# A minibinder against an aromatic-ring-hydroxylating dioxygenase beta subunit

The target is aromatic-ring-hydroxylating dioxygenase subunit beta from an unclassified Methylosinus.

Target sequence: MTSMLVAREGYQPAPIPTPPAELTSRITSFLFFESALLDDWELNEWLSLFDDEGRYQVLPLQYLESSNPKNSLYLVSDDNTRLKTRIRHLLEKSALAEVPRSRTRRIISNIRVLEHKSGIVRVKANFVIYQFRNLQSWEFVGETSYKLRERQGALKILERITRLDHESMASQRRISIIV

Starting binder: SEDELTEDEKKLYQEYLKEVIKELEEELGKEIKLSEDDIEFLLQDLVEKKSQSEEEIKNYIRKYVELVVKNR

All structures and binding effects described here were computed, not measured.

## F41L

With F41L, the binder was predicted to bind much more weakly than its parent, the starting design. F41, in the binder's second helix, had rested against target R82, T85, R86 and H89. The leucine design could not be placed reliably, suggesting that a smaller, branched side chain was a poor substitute for the broad ring.

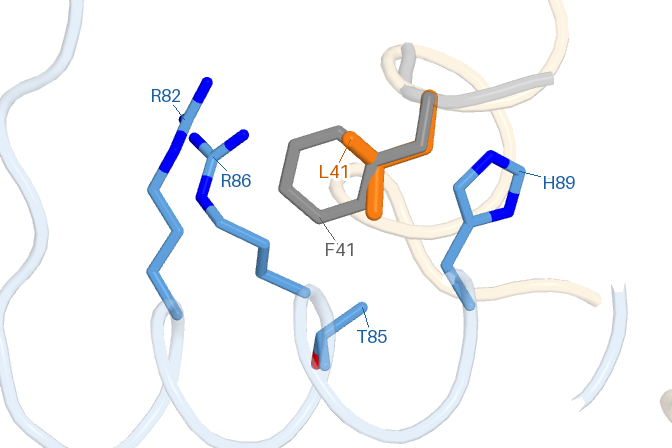
F41L beside target R82, T85, R86 and H89, with the old side chain gray, the new one orange and target residues blue. Only one of the repeated predictions is pictured each time, with dashes for its possible hydrogen bonds; the text follows the consensus of the predictions, so the two can differ.

## L42K

L42K also gave much weaker predicted binding, with no dependable binding geometry. The second-helix leucine had only grazed target H89, so its contacts did not explain the loss. It may have supported the binder's own fold.

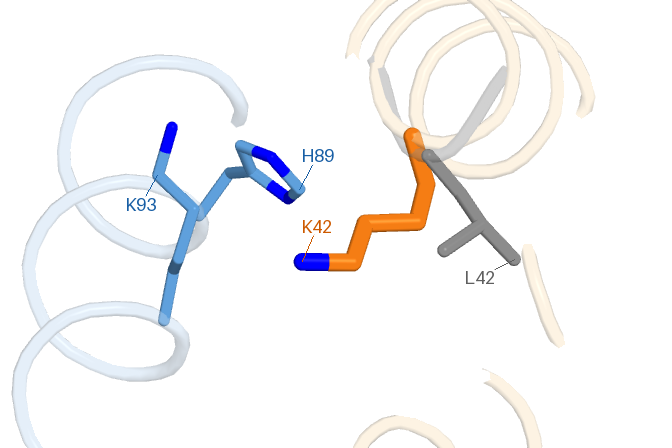
L42K, overlaid on the parent's pose, with target H89 and K93.

## V68A

The V68A design was predicted to bind more tightly and became the parent. Both valine and alanine, in the third helix, merely brushed target E92, but binder Y64 gained a hydrogen bond to that glutamate. The smaller side chain may have let these groups settle closer together.

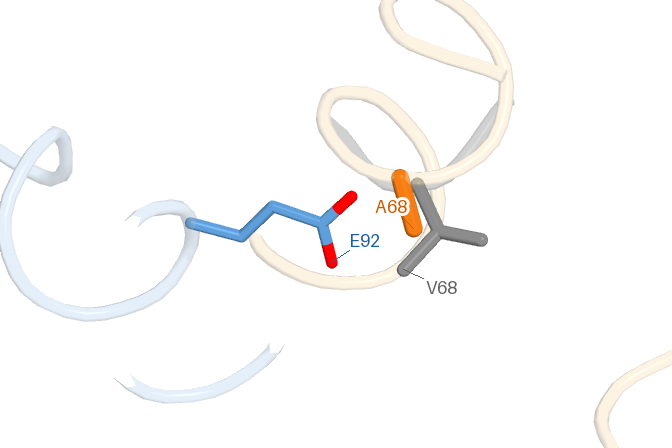
V68A with target E92.

## E48K and R72E

Together, E48K and R72E weakened predicted binding. Binder E48 had formed a salt bridge with target R133, whereas lysine lay near the like charges of R133 and R174. At the binder's C-terminus, R72 had leaned on target R88 and paired with E92, but glutamate found no lasting partner. Binder Y64 also lost its hydrogen bonds to H89 and E92. New polar contacts from binder D3 and N71 apparently did not compensate, and either reversal could have been responsible.

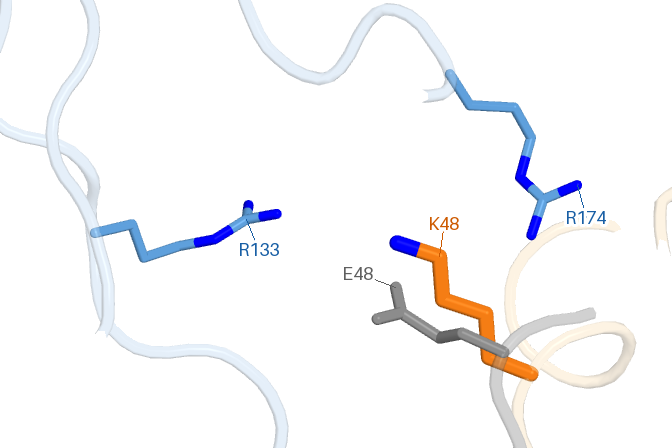
E48K with target R133 and R174.

## N71Y

Predicted binding was weaker with N71Y. The asparagine, late in the third helix, had lightly touched target E92, while tyrosine made no persistent contact. The larger ring found no surface to cover, though so small a difference in contacts left the cause uncertain.

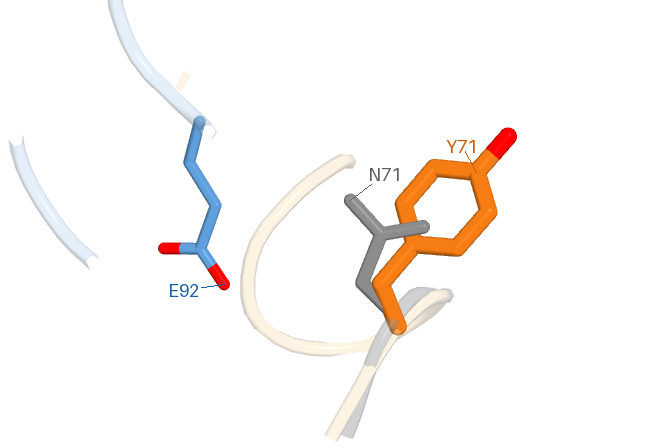
N71Y with target E92.

## D37Y and L67I

Combining D37Y with L67I gave much weaker predicted binding and no reliable placement. Binder D37, in the second helix, had lain against target R82 and T85 and formed a salt bridge with R82. L67, in the third, had contacted target E92 and A95. Exchanging a compact acid for a bulky neutral ring was the more drastic change, but it was not tested alone.

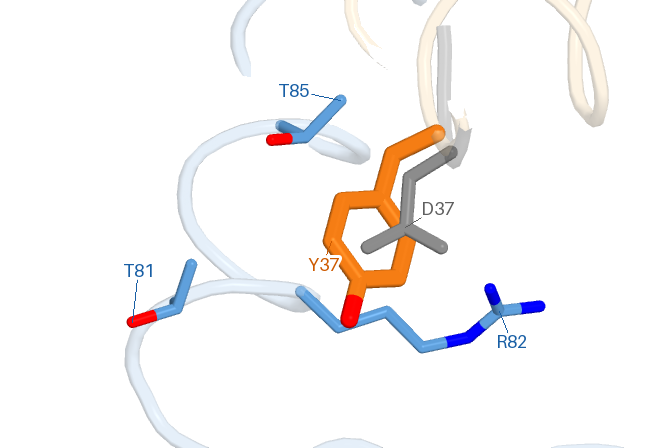
D37Y, overlaid on the parent's pose, with target T81, R82 and T85.

## K63E and Y64F

The design carrying K63E and Y64F, both in the third helix, was predicted to bind much more weakly. Binder position 63 traded a salt bridge with target E98 for contact with L96. Phenylalanine at 64 still rested on target H89 but lacked the hydroxyl that had hydrogen-bonded to H89 and E92. Binder N71 gained a hydrogen bond to E92, while L67 lost contact with A95.

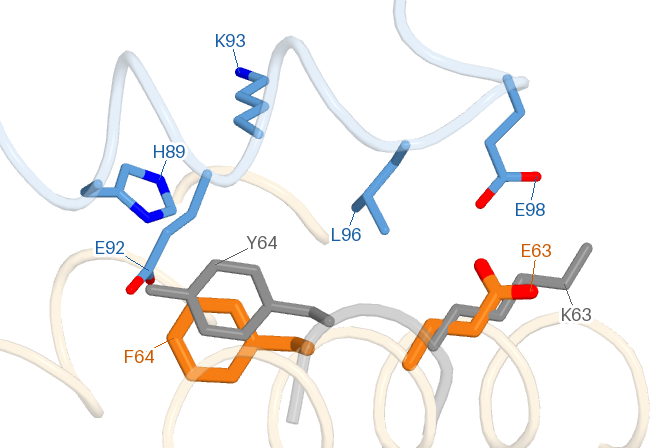
Y64F and K63E with target H89, E92, K93, L96 and E98.

## D45L and Y64F

Pairing D45L with Y64F sharply weakened predicted binding and left the binder's position uncertain. D45, in the second helix, had hydrogen-bonded to target H89 and formed a salt bridge with K93. Leucine could do neither. With the Y64 hydroxyl also gone, the changes stripped polar partners from H89, although their separate costs were unknown.

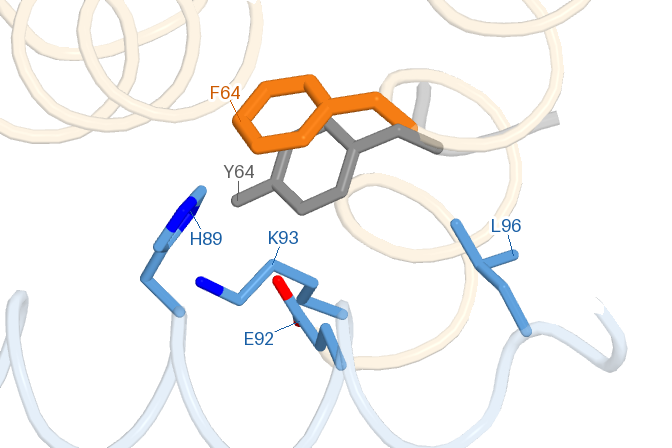
Y64F, overlaid on the parent's pose, with target H89, E92, K93 and L96.

## E40W and Y64W

Much weaker binding was also predicted for E40W with Y64W, and no credible complex emerged. The first change removed a second-helix acid that had paired with target R82. The second kept an aromatic side chain but altered its size and hydrogen-bonding geometry, which may have fitted target H89 and E92 poorly.

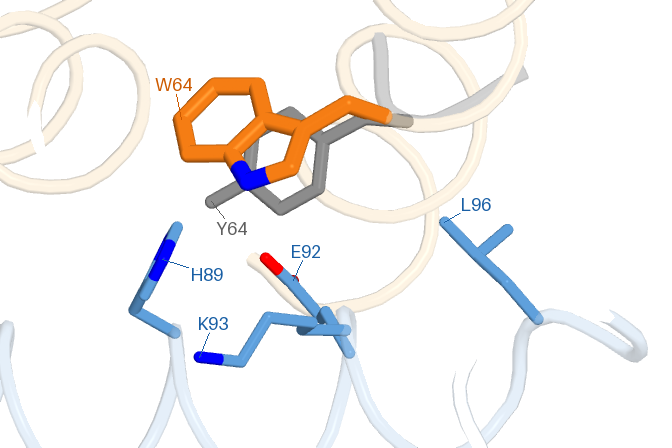
Y64W, overlaid on the parent's pose, with target H89, E92, K93 and L96.

## D38R and L67M

D38R with L67M was predicted to bind more weakly. Binder D38, in the second helix, had formed a salt bridge with target R88. Arginine reached E92 instead and lay against T85 and R88, bringing like charges together. Methionine at 67 kept contact with target E92 and exchanged A95 for L96. Binder Y64 lost its bond to E92 and R72 left R88, so the new salt bridge may have come at its neighbours' expense.

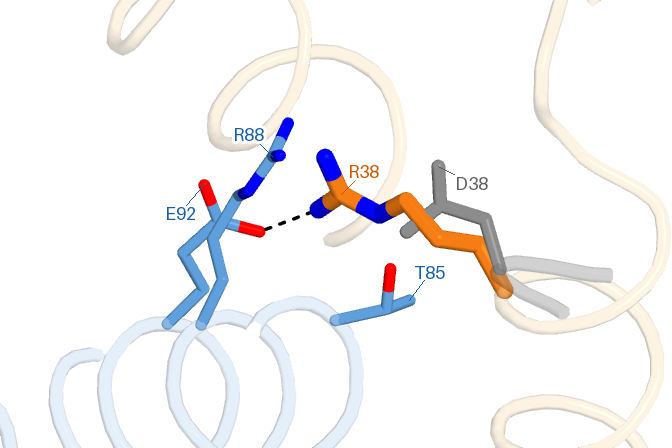
D38R with target T85, R88 and E92.

## R72D

R72D alone weakened predicted binding. An acid might seem better suited to target R88, but aspartate made no sustained contact, and the arginine's salt bridge with E92 disappeared. Binder N71 replaced Y64 as a hydrogen-bond partner for E92, Y64 gained contact with L96, and L67 lost A95. As with the earlier glutamate, the result suggested that arginine's reach and charge outweighed its repulsion from R88.

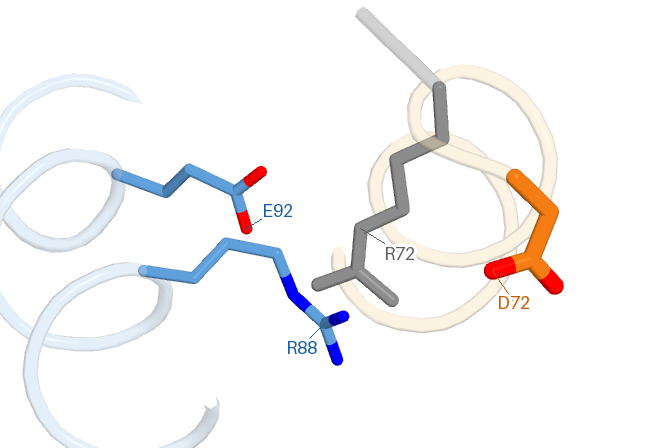
R72D with target R88 and E92.

## F41R

The F41R design was predicted to bind far more weakly and had no well-defined placement. In the parent, F41 had covered target R82, T85, R86 and H89, with a backbone hydrogen bond to H89. Arginine removed the ring and probably introduced repulsion from the target's arginines.

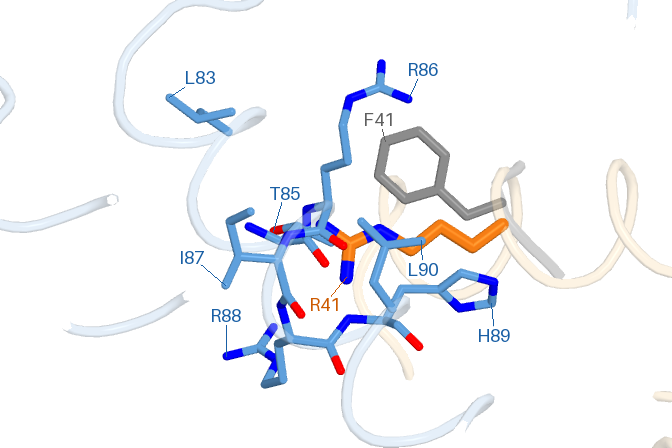
F41R, overlaid on the parent's pose, with target L83, T85, R86, I87, R88, H89 and L90.

## Y60P and A68D

Predicted binding fell steeply with Y60P and A68D, leaving no trustworthy arrangement of the complex. Binder Y60 had rested on target L96, and proline both removed that ring and risked distorting the third helix. Aspartate at 68 put an acid where alanine had skimmed target E92. Either could have been damaging.

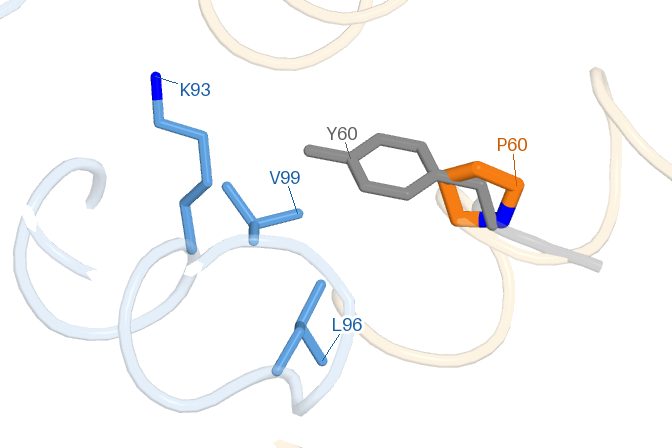
Y60P, overlaid on the parent's pose, with target K93, L96 and V99.

## D3Y and N71Y

With D3Y and N71Y, the binder was predicted to bind more weakly. D3, in its N-terminal loop, had no stable partner, whereas tyrosine touched target A170 and hydrogen-bonded to its backbone. Y71 again lost the light contact with E92. N71Y had been unfavorable alone, and the added contacts at position 3 did not rescue it.

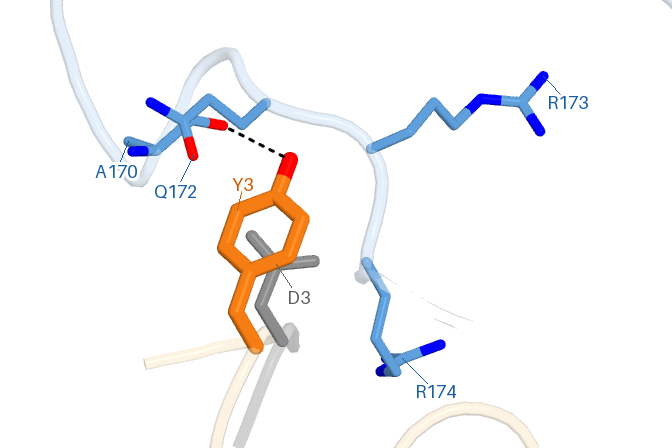
D3Y with target A170, Q172, R173 and R174.

## F41E and L67F

F41E with L67F produced much weaker predicted binding, and the binder could not be located with confidence. Glutamate complemented the charge of target R82 and R86 but lacked the ring's flat surface, as had the other replacements at 41. Phenylalanine at 67 may also have crowded target E92 and A95, where leucine had fitted.

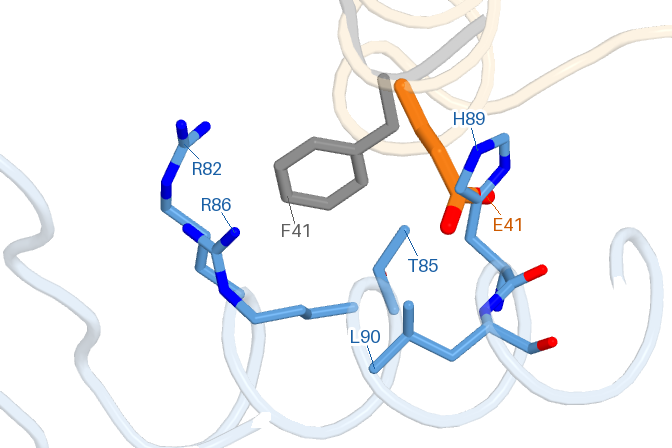
F41E, overlaid on the parent's pose, with target R82, T85, R86, H89 and L90.

## E40D and L67I

The design with E40D and L67I was predicted to bind more tightly and became the parent. The shorter acid at binder position 40 kept the salt bridge with target R82. Isoleucine at 67 retained target E92 and A95 and added L96. A less flexible acid or better hydrophobic contact could have helped, but neither change was isolated. The tolerance of isoleucine here pointed to D37Y as the likelier problem in their earlier pairing.

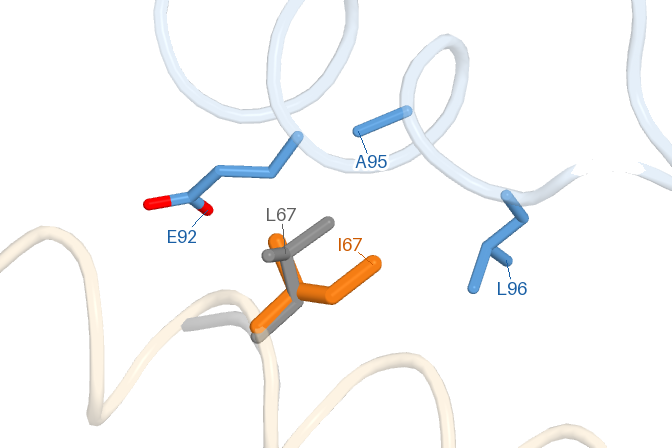
L67I with target E92, A95 and L96.

## K63E

K63E alone left predicted binding essentially unchanged, and the parent was retained. The binder's salt bridge with target E98 gave way to like charges in proximity, so that pairing apparently contributed little, perhaps because water screened it. Although the parent now differed, this implicated Y64F in the earlier loss with K63E.

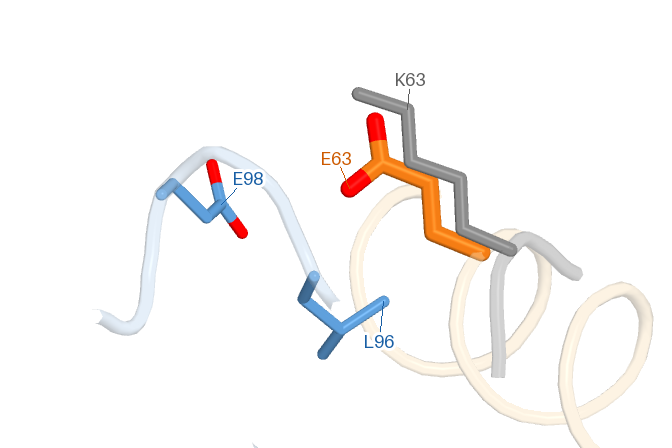
K63E with target L96 and E98.

## What the predictions favored

The best design carried E40D, L67I and V68A. It had a confidently modelled interface and was predicted to bind much more tightly than the starting binder.

Final binder: SEDELTEDEKKLYQEYLKEVIKELEEELGKEIKLSEDDIDFLLQDLVEKKSQSEEEIKNYIRKYVEIAVKNR

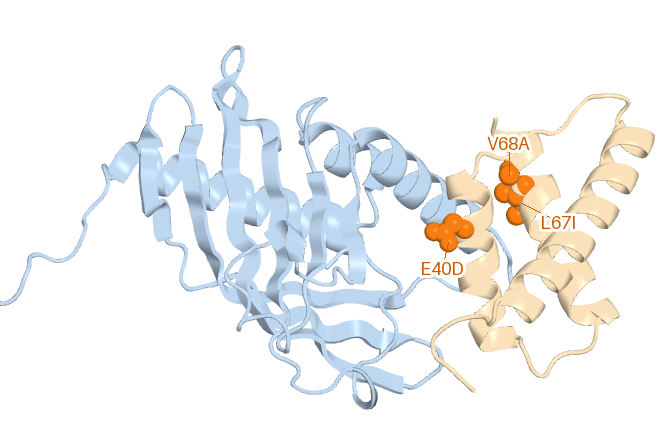
The final complex, with the target pale blue, the binder pale orange and side chains differing from the start as orange spheres.

The predictions favored a binder that presented its second and third helices to the target stretch from R82 to L96. They favored phenylalanine at binder position 41, across target R82, T85, R86 and H89, and tyrosine at 64, with its hydroxyl available to H89 and E92. Acids surrounded this centre: binder D37 and D40 for target R82, D38 for R88, and D45 for H89 and K93. Binder Y60 and I67 supplied hydrophobic contact around target L96. Support for these acids and hydrophobic residues came from contacts and paired changes only.

Single changes favored leucine over lysine at binder position 42, a small alanine at 68, asparagine over tyrosine at 71, and arginine at 72 to reach target E92. The charge at 63 mattered little. The predictions argued against replacing the ring at 41, removing the hydroxyl at 64 or making the last residue acidic and, less directly, against bulky neutral or basic residues in place of the interface acids.